Our target is a YbhB/YbcL family Raf kinase inhibitor-like protein from an unclassified Caballeronia.

Here is its sequence: MTSADLRPNQPVQLALVFDQNDCKGGNRSPQLSWRGAPASTQSFAVTIFDPDAPGRGWWHWAVAGIPANVSQLPSNASASGVLRKMGAVESRNDFDIDGYAGPCPPPGKPHHYVITVYALNSSDLRLRQSSPSLMFEHEIRTTTIASAQLVVTYGR

And here is the starting minibinder: GASEDEVHEFFNLHSKLVKKVEMGQEPDEKTVKKARKLAKKIKKEGPSSEESKEDLLFYLSVYGEEMMKDPEKYKEVRKIWLEVV

Here is the predicted structure of the unmutated complex.
């Protein structure tokens, strides 16, 4: 997995940072590209997860229903409407917002943000627009046949 | 019975309350009221399909374990969770 907006193990640019909770970012979802999916792939999913947050971690973004002929998402895909046009759905994230919410960790140690693309063996997931992030994680886990990750950081 | 949409809405509302507690913040009263209303409906009517039942059991197991680690911290949100069980 690669991105025009992200560099592995580097801080997230302000344009992608959350725009609320005293974070003054642009809240733009990152451009993502992937390749090498198994031929049997029926759909893709994308998640962004902060494992360093308290409790079970923090879901920033979960997308499912990306068609098998799609191998990238443009910058700002979450807000632009392109995901809806391709038939994809987005979770209610852990900020209680539909779609993408960028990094906004408390002041202190930087957090890791794990971006994952999943190749799924089904295109018929039981997920809807605004379904809980936990349901996205569950459906994705049970149908994944391959995945790729990109890890970035952000601190303030 | 309670629809898949209603079960998922309960998950969203209740998980929002849990996140507030984990951050050391006071749960929003409006969200508490909505979550309790849905919890009572789910308890009374049950899930409307095997799929909704599976979703409900998955959610309850995930947060049941977390809240039992510190029952006093999660006291208010655990009450709502218990309404569904």
């Amino acid at each position: 997995m690669t991105s025009a907006d992200l560099r592995p193990n580097q801080p997230v640019q302000l344009a992608l940072v959350f725009d609320q909770n005293d974070c003054k970012g642009g809240n733009r979802s990152p451009q993502l590209s992937w390749r090498g999916a198994p031929a049997s792939t029926q759909s893709f999913a994308v998640t962004i997860f902060d494992p360093d947050a308290p409790g079970r971690g923090w879901w920033h973004w979960a997308v499912a229903g990306i068609p098998a002929n799609v191998s990238q998402l443009p910058s700002n895909a979450s807000a632009s409407g392109v995901l809806r046009k391709m038939g994809a759905v987005e979770s209610r994230n852990d900020f209680d917002i539909d779609g993408y919410a960028g990094p906004c960790p408390p002041p202190g140690k930087p957090h890791h943000y794990v971006i994952t693309v999943y190749a799924l063996n089904s295109s018929d997931l039981r997920l809807r627009q605004s379904s809980p992030s936990l349901m996205f994680e569950h459906e994705i886990r049970t149908t994944t046949i391959a995945s790729a990750q990109l890890v970035v950081t952000y601190g303030r | 019975g309670a629809s898949e949409d209603e079960v998922h809405e309960f998950f969203n509302l209740h998980s929002k309350l849990v996140k507030k507690v984990e951050m050391g913040q006071e749960p929003d009263e409006k969200t508490v009221k909505k979550a309790r209303k849905l919890a009572k409906k789910i308890k009374k009517e049950g899930p409307s399909s095997e799929e909704s039942k599976e979703d409900l059991l998955f959610y309850l197991s995930v947060y049941g374990e977390e809240m039992m680690k510190d029952p006093e911290k999660y006291k208010e949100v655990r009450k709502i969770w218990l309404e569904v069980v």

Every structure and every change in binding you will meet is a computed prediction, not a measurement.

## K16R

We begin on the binder's first helix, where K16 forms a salt bridge with target D96, and make K16R. For the binder carrying this mutation, predicted association is on par with the running best, our starting design. Arginine keeps the bridge, so either positive side chain seems to serve here. We keep lysine.

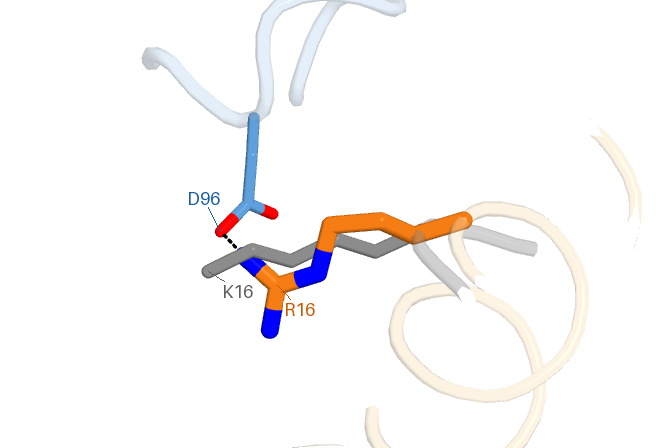
K16R near target D96, with the old side chain gray, the new one orange and target residues blue. These views use one predicted model apiece and draw its polar contacts as dashes; the description keeps to bonds found in a majority of the models.

## E4D

E4D shortens a binder glutamate that bridges to target R126 and R128. Against the target, this variant is predicted to perform about as well as the running best. Aspartate only grazes R128, while binder F58 picks up target M135. Those bridges may be dispensable, but with no gain, E4 stays.

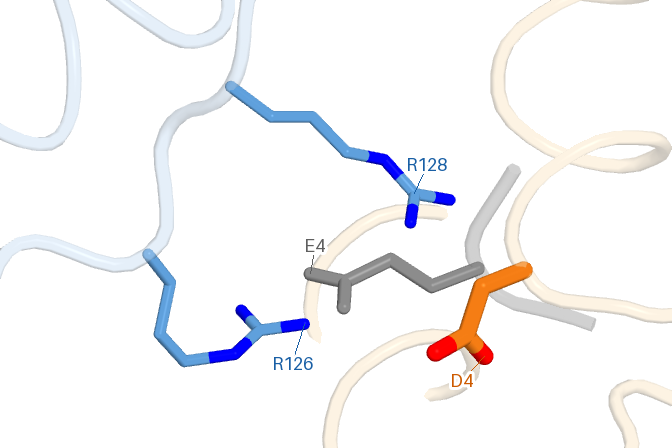
E4D with target R126 and R128.

## E22F

Binder E22 brushes the target loop of P54, G55 and R56, and we try E22F. Relative to the running best, the mutation makes the predicted interaction weaker. The variant cannot be placed reliably, so we have no contacts to read. Perhaps the ring is too bulky, or an acid is better suited near R56. We leave it behind.

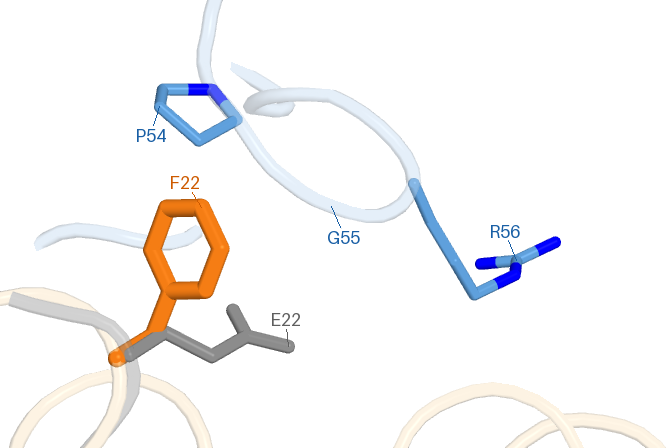
E22F beside target P54, G55 and R56.

## K19D

Binder K19 hydrogen-bonds to the backbone of target G57, lies against W58 and forms a salt bridge with D94. With K19D, predicted association is strongly disfavored relative to the running best. The pose is again uncertain, but the chemistry suggests a reason: aspartate is short, cannot donate that hydrogen bond, and would repel D94. Lysine stays.

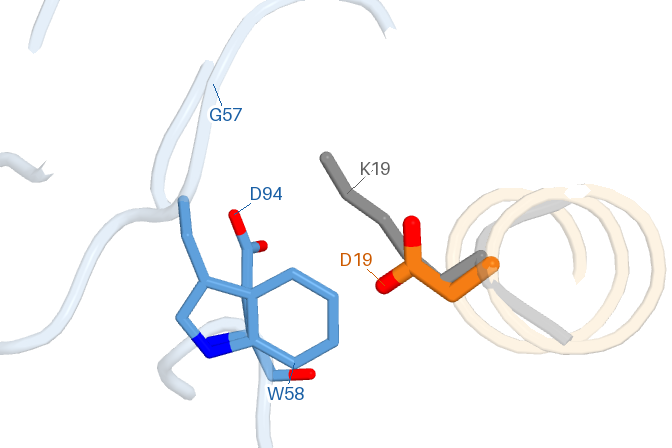
K19D, laid onto the earlier design's pose, with target G57, W58 and D94.

## E54I

Now to the binder's third helix, where E54 has no lasting contact with the target. The E54I variant performs on par with the running best in the prediction. Isoleucine finds no partner either, which probably explains the indifference, although binder N12 loses its hydrogen bond to the backbone of target S130. We pass on it.

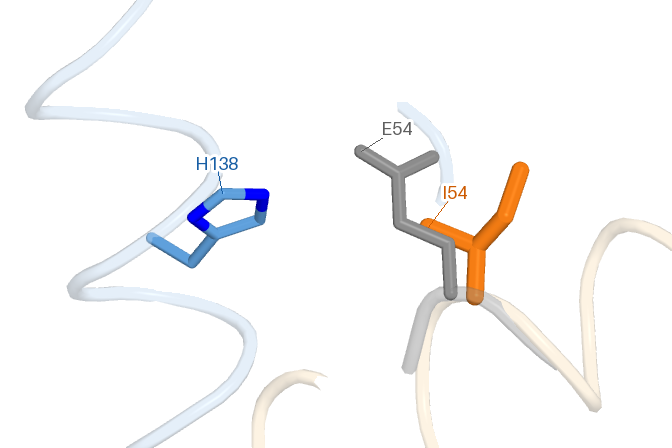
E54I with target H138.

## E54T

At the same unengaged glutamate, E54T brings in a small polar side chain. It makes the predicted interaction neither stronger nor weaker. Threonine just reaches target R126. Elsewhere, binder F11 meets target L134, F58 meets M135, and E66 bridges to R56. Notice that extra contacts need not mean a better design. We keep E54.

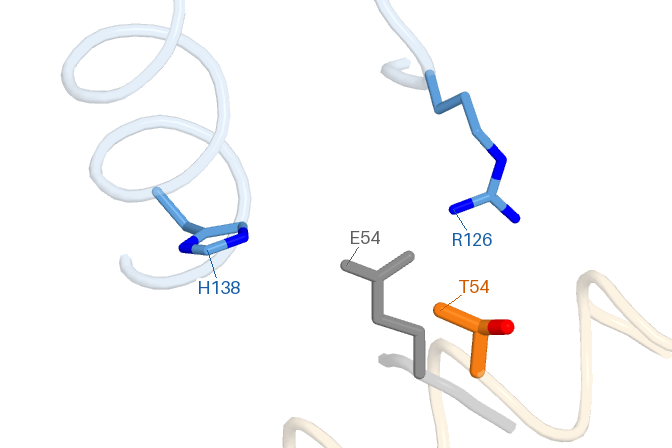
E54T with target R126 and H138.

## F11Y

F11Y adds a hydroxyl to a binder ring that rests against target P132 and M135. Predicted association is disfavored relative to the running best, and no trustworthy pose emerges. My inference is that this nonpolar patch accommodates the hydroxyl poorly, for lack of either room or a hydrogen-bond partner. Phenylalanine stays.

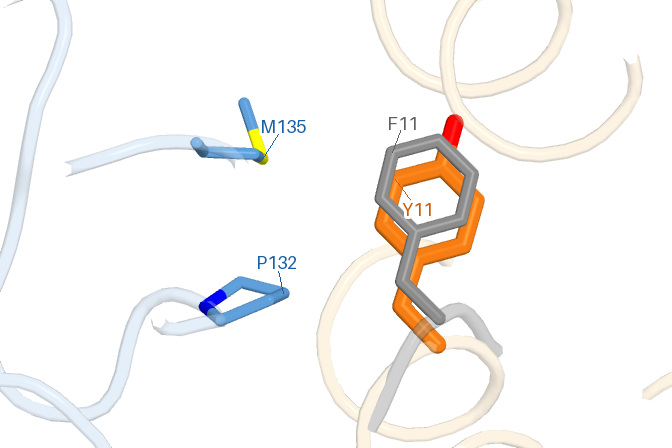
F11Y against target P132 and M135.

## E54S

We return to binder E54, still without a steady partner, for E54S. This variant is predicted to perform much like the running best. Serine also stays clear of the target. Acidic, greasy and small polar residues all fare alike, so the position apparently contributes little, and we leave it unchanged.

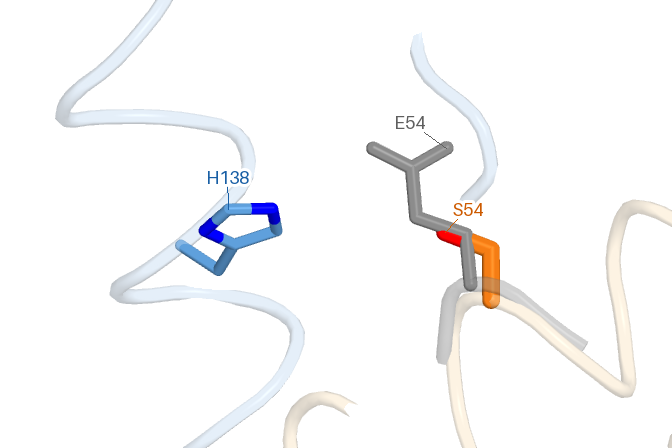
E54S with target H138.

## D5E/E6D

D5E/E6D swaps neighboring binder acids: D5 bridges to target R128, while E6 makes no regular contact. Together they leave predicted binding about where it was. Neither new residue engages the target, and binder V62 leaves target R56. However, binder E54 now bridges to R126, E66 bridges to R56, and F58 touches M135. These changes may offset one another, and we adopt neither mutation.

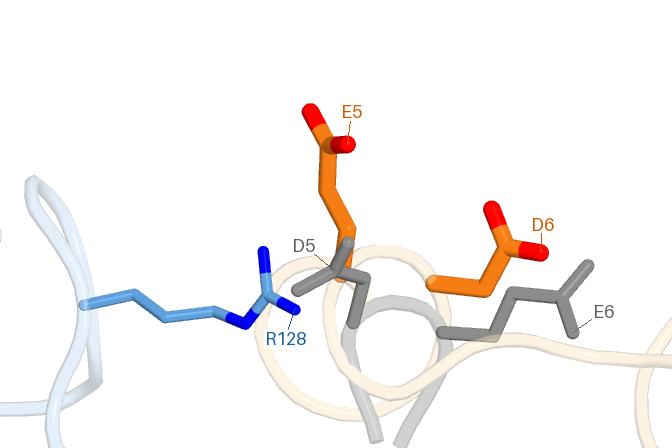
D5E/E6D with target R128.

## E22D/E51K

E22D/E51K changes both contacting helices. Binder E22 skims target P54, G55 and R56, and E51 lies against R126. For this variant, predicted association is favored over the running best.

D22 settles against P54, while K51 stays beside R126 and adds a salt bridge to target E139. Binder E66 gains contact with R56, though E4 and D55 lose their bridges to R126. A snugger fit at the loop could help, as could the new charge pair, but we cannot separate them. We carry both mutations forward as the running best.

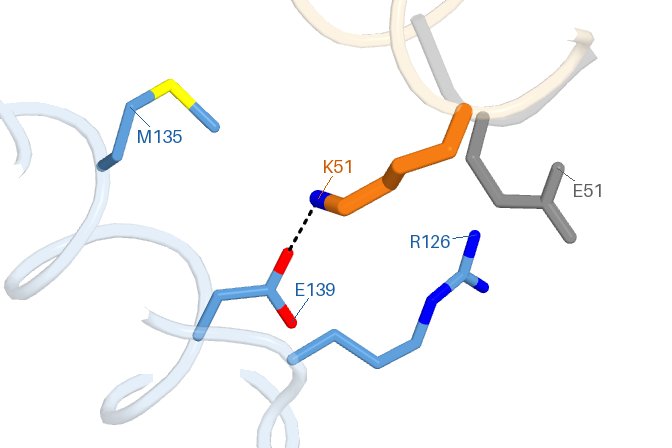
E51K with target R126, M135 and E139.

## F11L/F58V

F11L/F58V replaces aromatic rings with smaller side chains. Binder F11 touches target P132 and M135, and F58 covers L134, M135 and H138. The variant is predicted to perform worse than the running best. L11 keeps its partners, but V58 retains only H138, and contacts around binder E4, H8 and V62 rearrange. Lost coverage of the target helix is a plausible cause, though either mutation could contribute. Both rings stay.

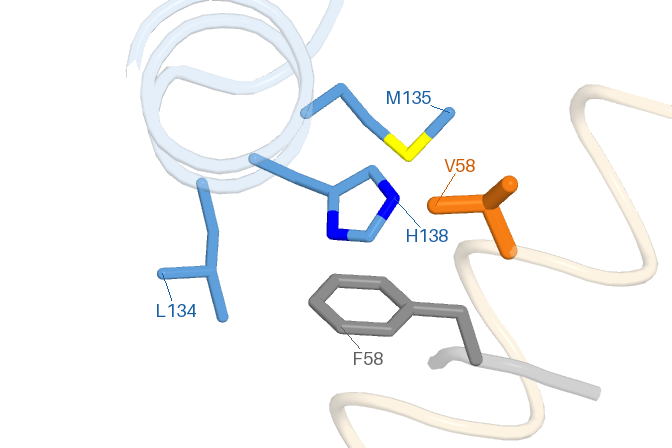
F58V with target L134, M135 and H138.

## D22V/E66L

Binder D22 sits against target P54, and E66 against R56. D22V/E66L replaces both acids with nonpolar residues, and it makes the predicted interaction weaker. V22 only skims the loop, L66 still touches R56, and binder Y63 loses contact with that arginine. Removing negative charge around R56 may be the cost, though we cannot assign it to one position. We keep both acids.

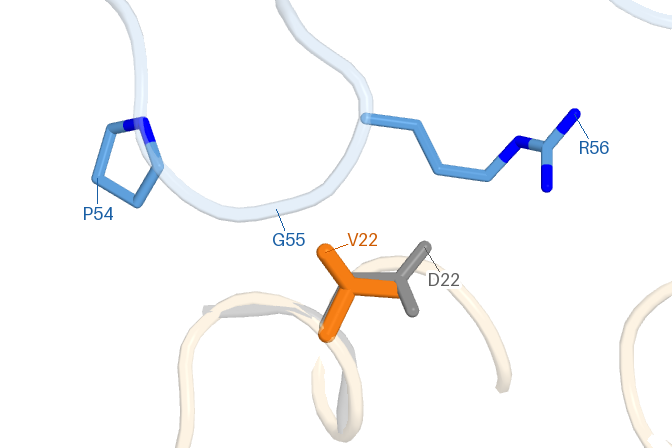
D22V near target P54, G55 and R56, with the old binder laid onto the new pose.

## H8Q

In the running best, binder H8 hydrogen-bonds to target S131 and leans on P132. With H8Q, predicted association is strongly favored over the running best.

Glutamine hydrogen-bonds to the backbone of target S130, and the binder shifts. Its S15 now meets P132, while D22 touches G55 and hydrogen-bonds to the backbone of R56. In exchange, binder D5 gives up its bridge to R128, F11 leaves M135, and N12 leaves P132. Trading a rigid ring for a flexible amide may let the helix seat better along its length. H8Q joins the running best.

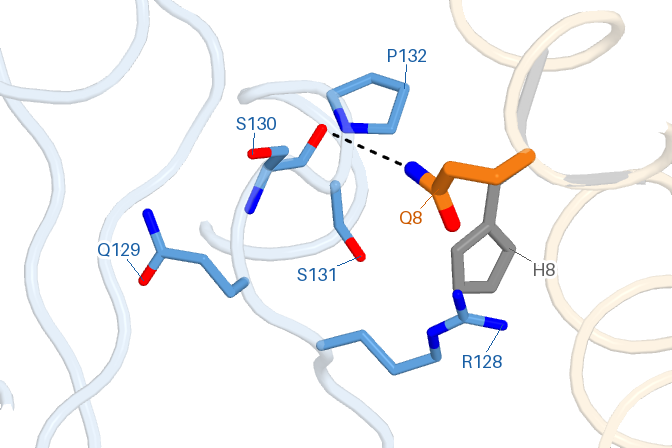
H8Q with target R128, Q129, S130, S131 and P132, the old binder laid onto the new pose.

## F11M/N12L

Binder F11 now touches target P132, and N12 touches R92. The F11M/N12L variant is predicted to perform on par with the running best. Methionine keeps P132, and leucine reaches both R92 and P132. Binder Q8 adds contacts with S131 and P132, and D5 regains R128. Meanwhile, S15 loses P132, K16 fits less closely against D96, and K19 loses its hydrogen bond to G57. It looks like an even trade, and we take neither mutation.

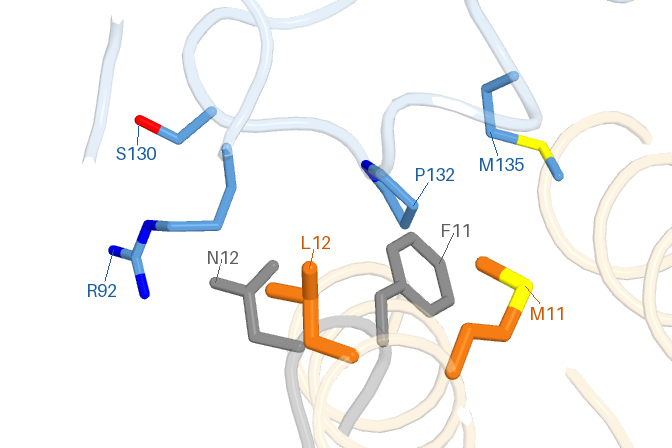
F11M/N12L with target R92, S130, P132 and M135.

## N12L/K16R

N12L/K16R changes binder N12, against target R92, and K16, bridged to D96. Relative to the running best, it makes the predicted interaction much weaker.

L12 touches R92 and P132. R16 keeps the bridge but comes close to the likewise positive R92. The pose shifts: binder Q8 trades the S130 backbone for S131 and P132, S15 loses P132, and D22 loses G55, though D5 regains R128. Repulsion and reseating may explain the loss. Each mutation was tolerated in another setting, so the combination or the background seems to matter. We discard the pair.

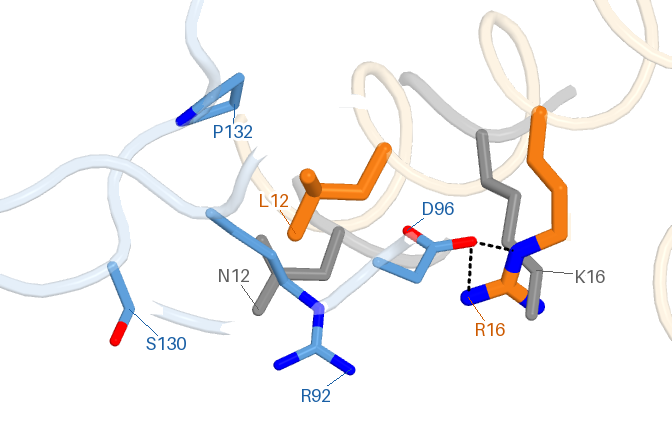
N12L/K16R with target R92, D96, S130 and P132.

## What this target wants

Our best design carries H8Q/E22D/E51K, with a confidently modelled interface and predicted binding far better than the start.

Its sequence is: GASEDEVQEFFNLHSKLVKKVDMGQEPDEKTVKKARKLAKKIKKEGPSSEKSKEDLLFYLSVYGEEMMKDPEKYKEVRKIWLEVV

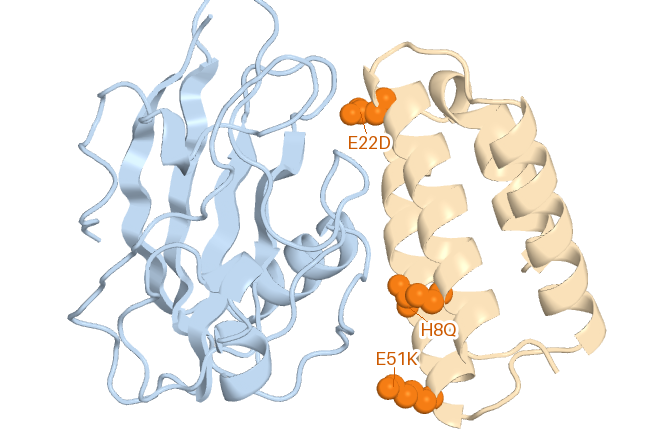
The final complex, with the target pale blue, the binder pale orange and side chains that differ from the start as orange spheres.

Along the binder's first helix, the predictions favor glutamine at 8 for the target's S130 backbone, and a nonpolar residue at 11 against P132. They favor lysines at 16 and 19 facing D96 and D94, with K19 also engaging G57 and W58, and binder M23 resting on P54 and W58. At 22, the favored design has a short acid that reaches the R56 backbone.

On the third helix, the predictions favor keeping the bulky F58, which joins Y59, V62 and Y63 in covering the target surface around L134, M135 and H138. Binder acids meet target arginines, E66 at R56 and both D55 and E4 at R128. K51 is less certain: it arrived together with D22, and in the final pose it has lost E139 and sits near the positive R128. Position 54 tolerates everything tried.

What should you avoid? The predictions disfavor an acid at 19, tyrosine at 11 and phenylalanine at 22. They also disfavor shrinking 11 and 58 together, making 22 and 66 both nonpolar, and pairing leucine at 12 with arginine at 16 beside the target's R92.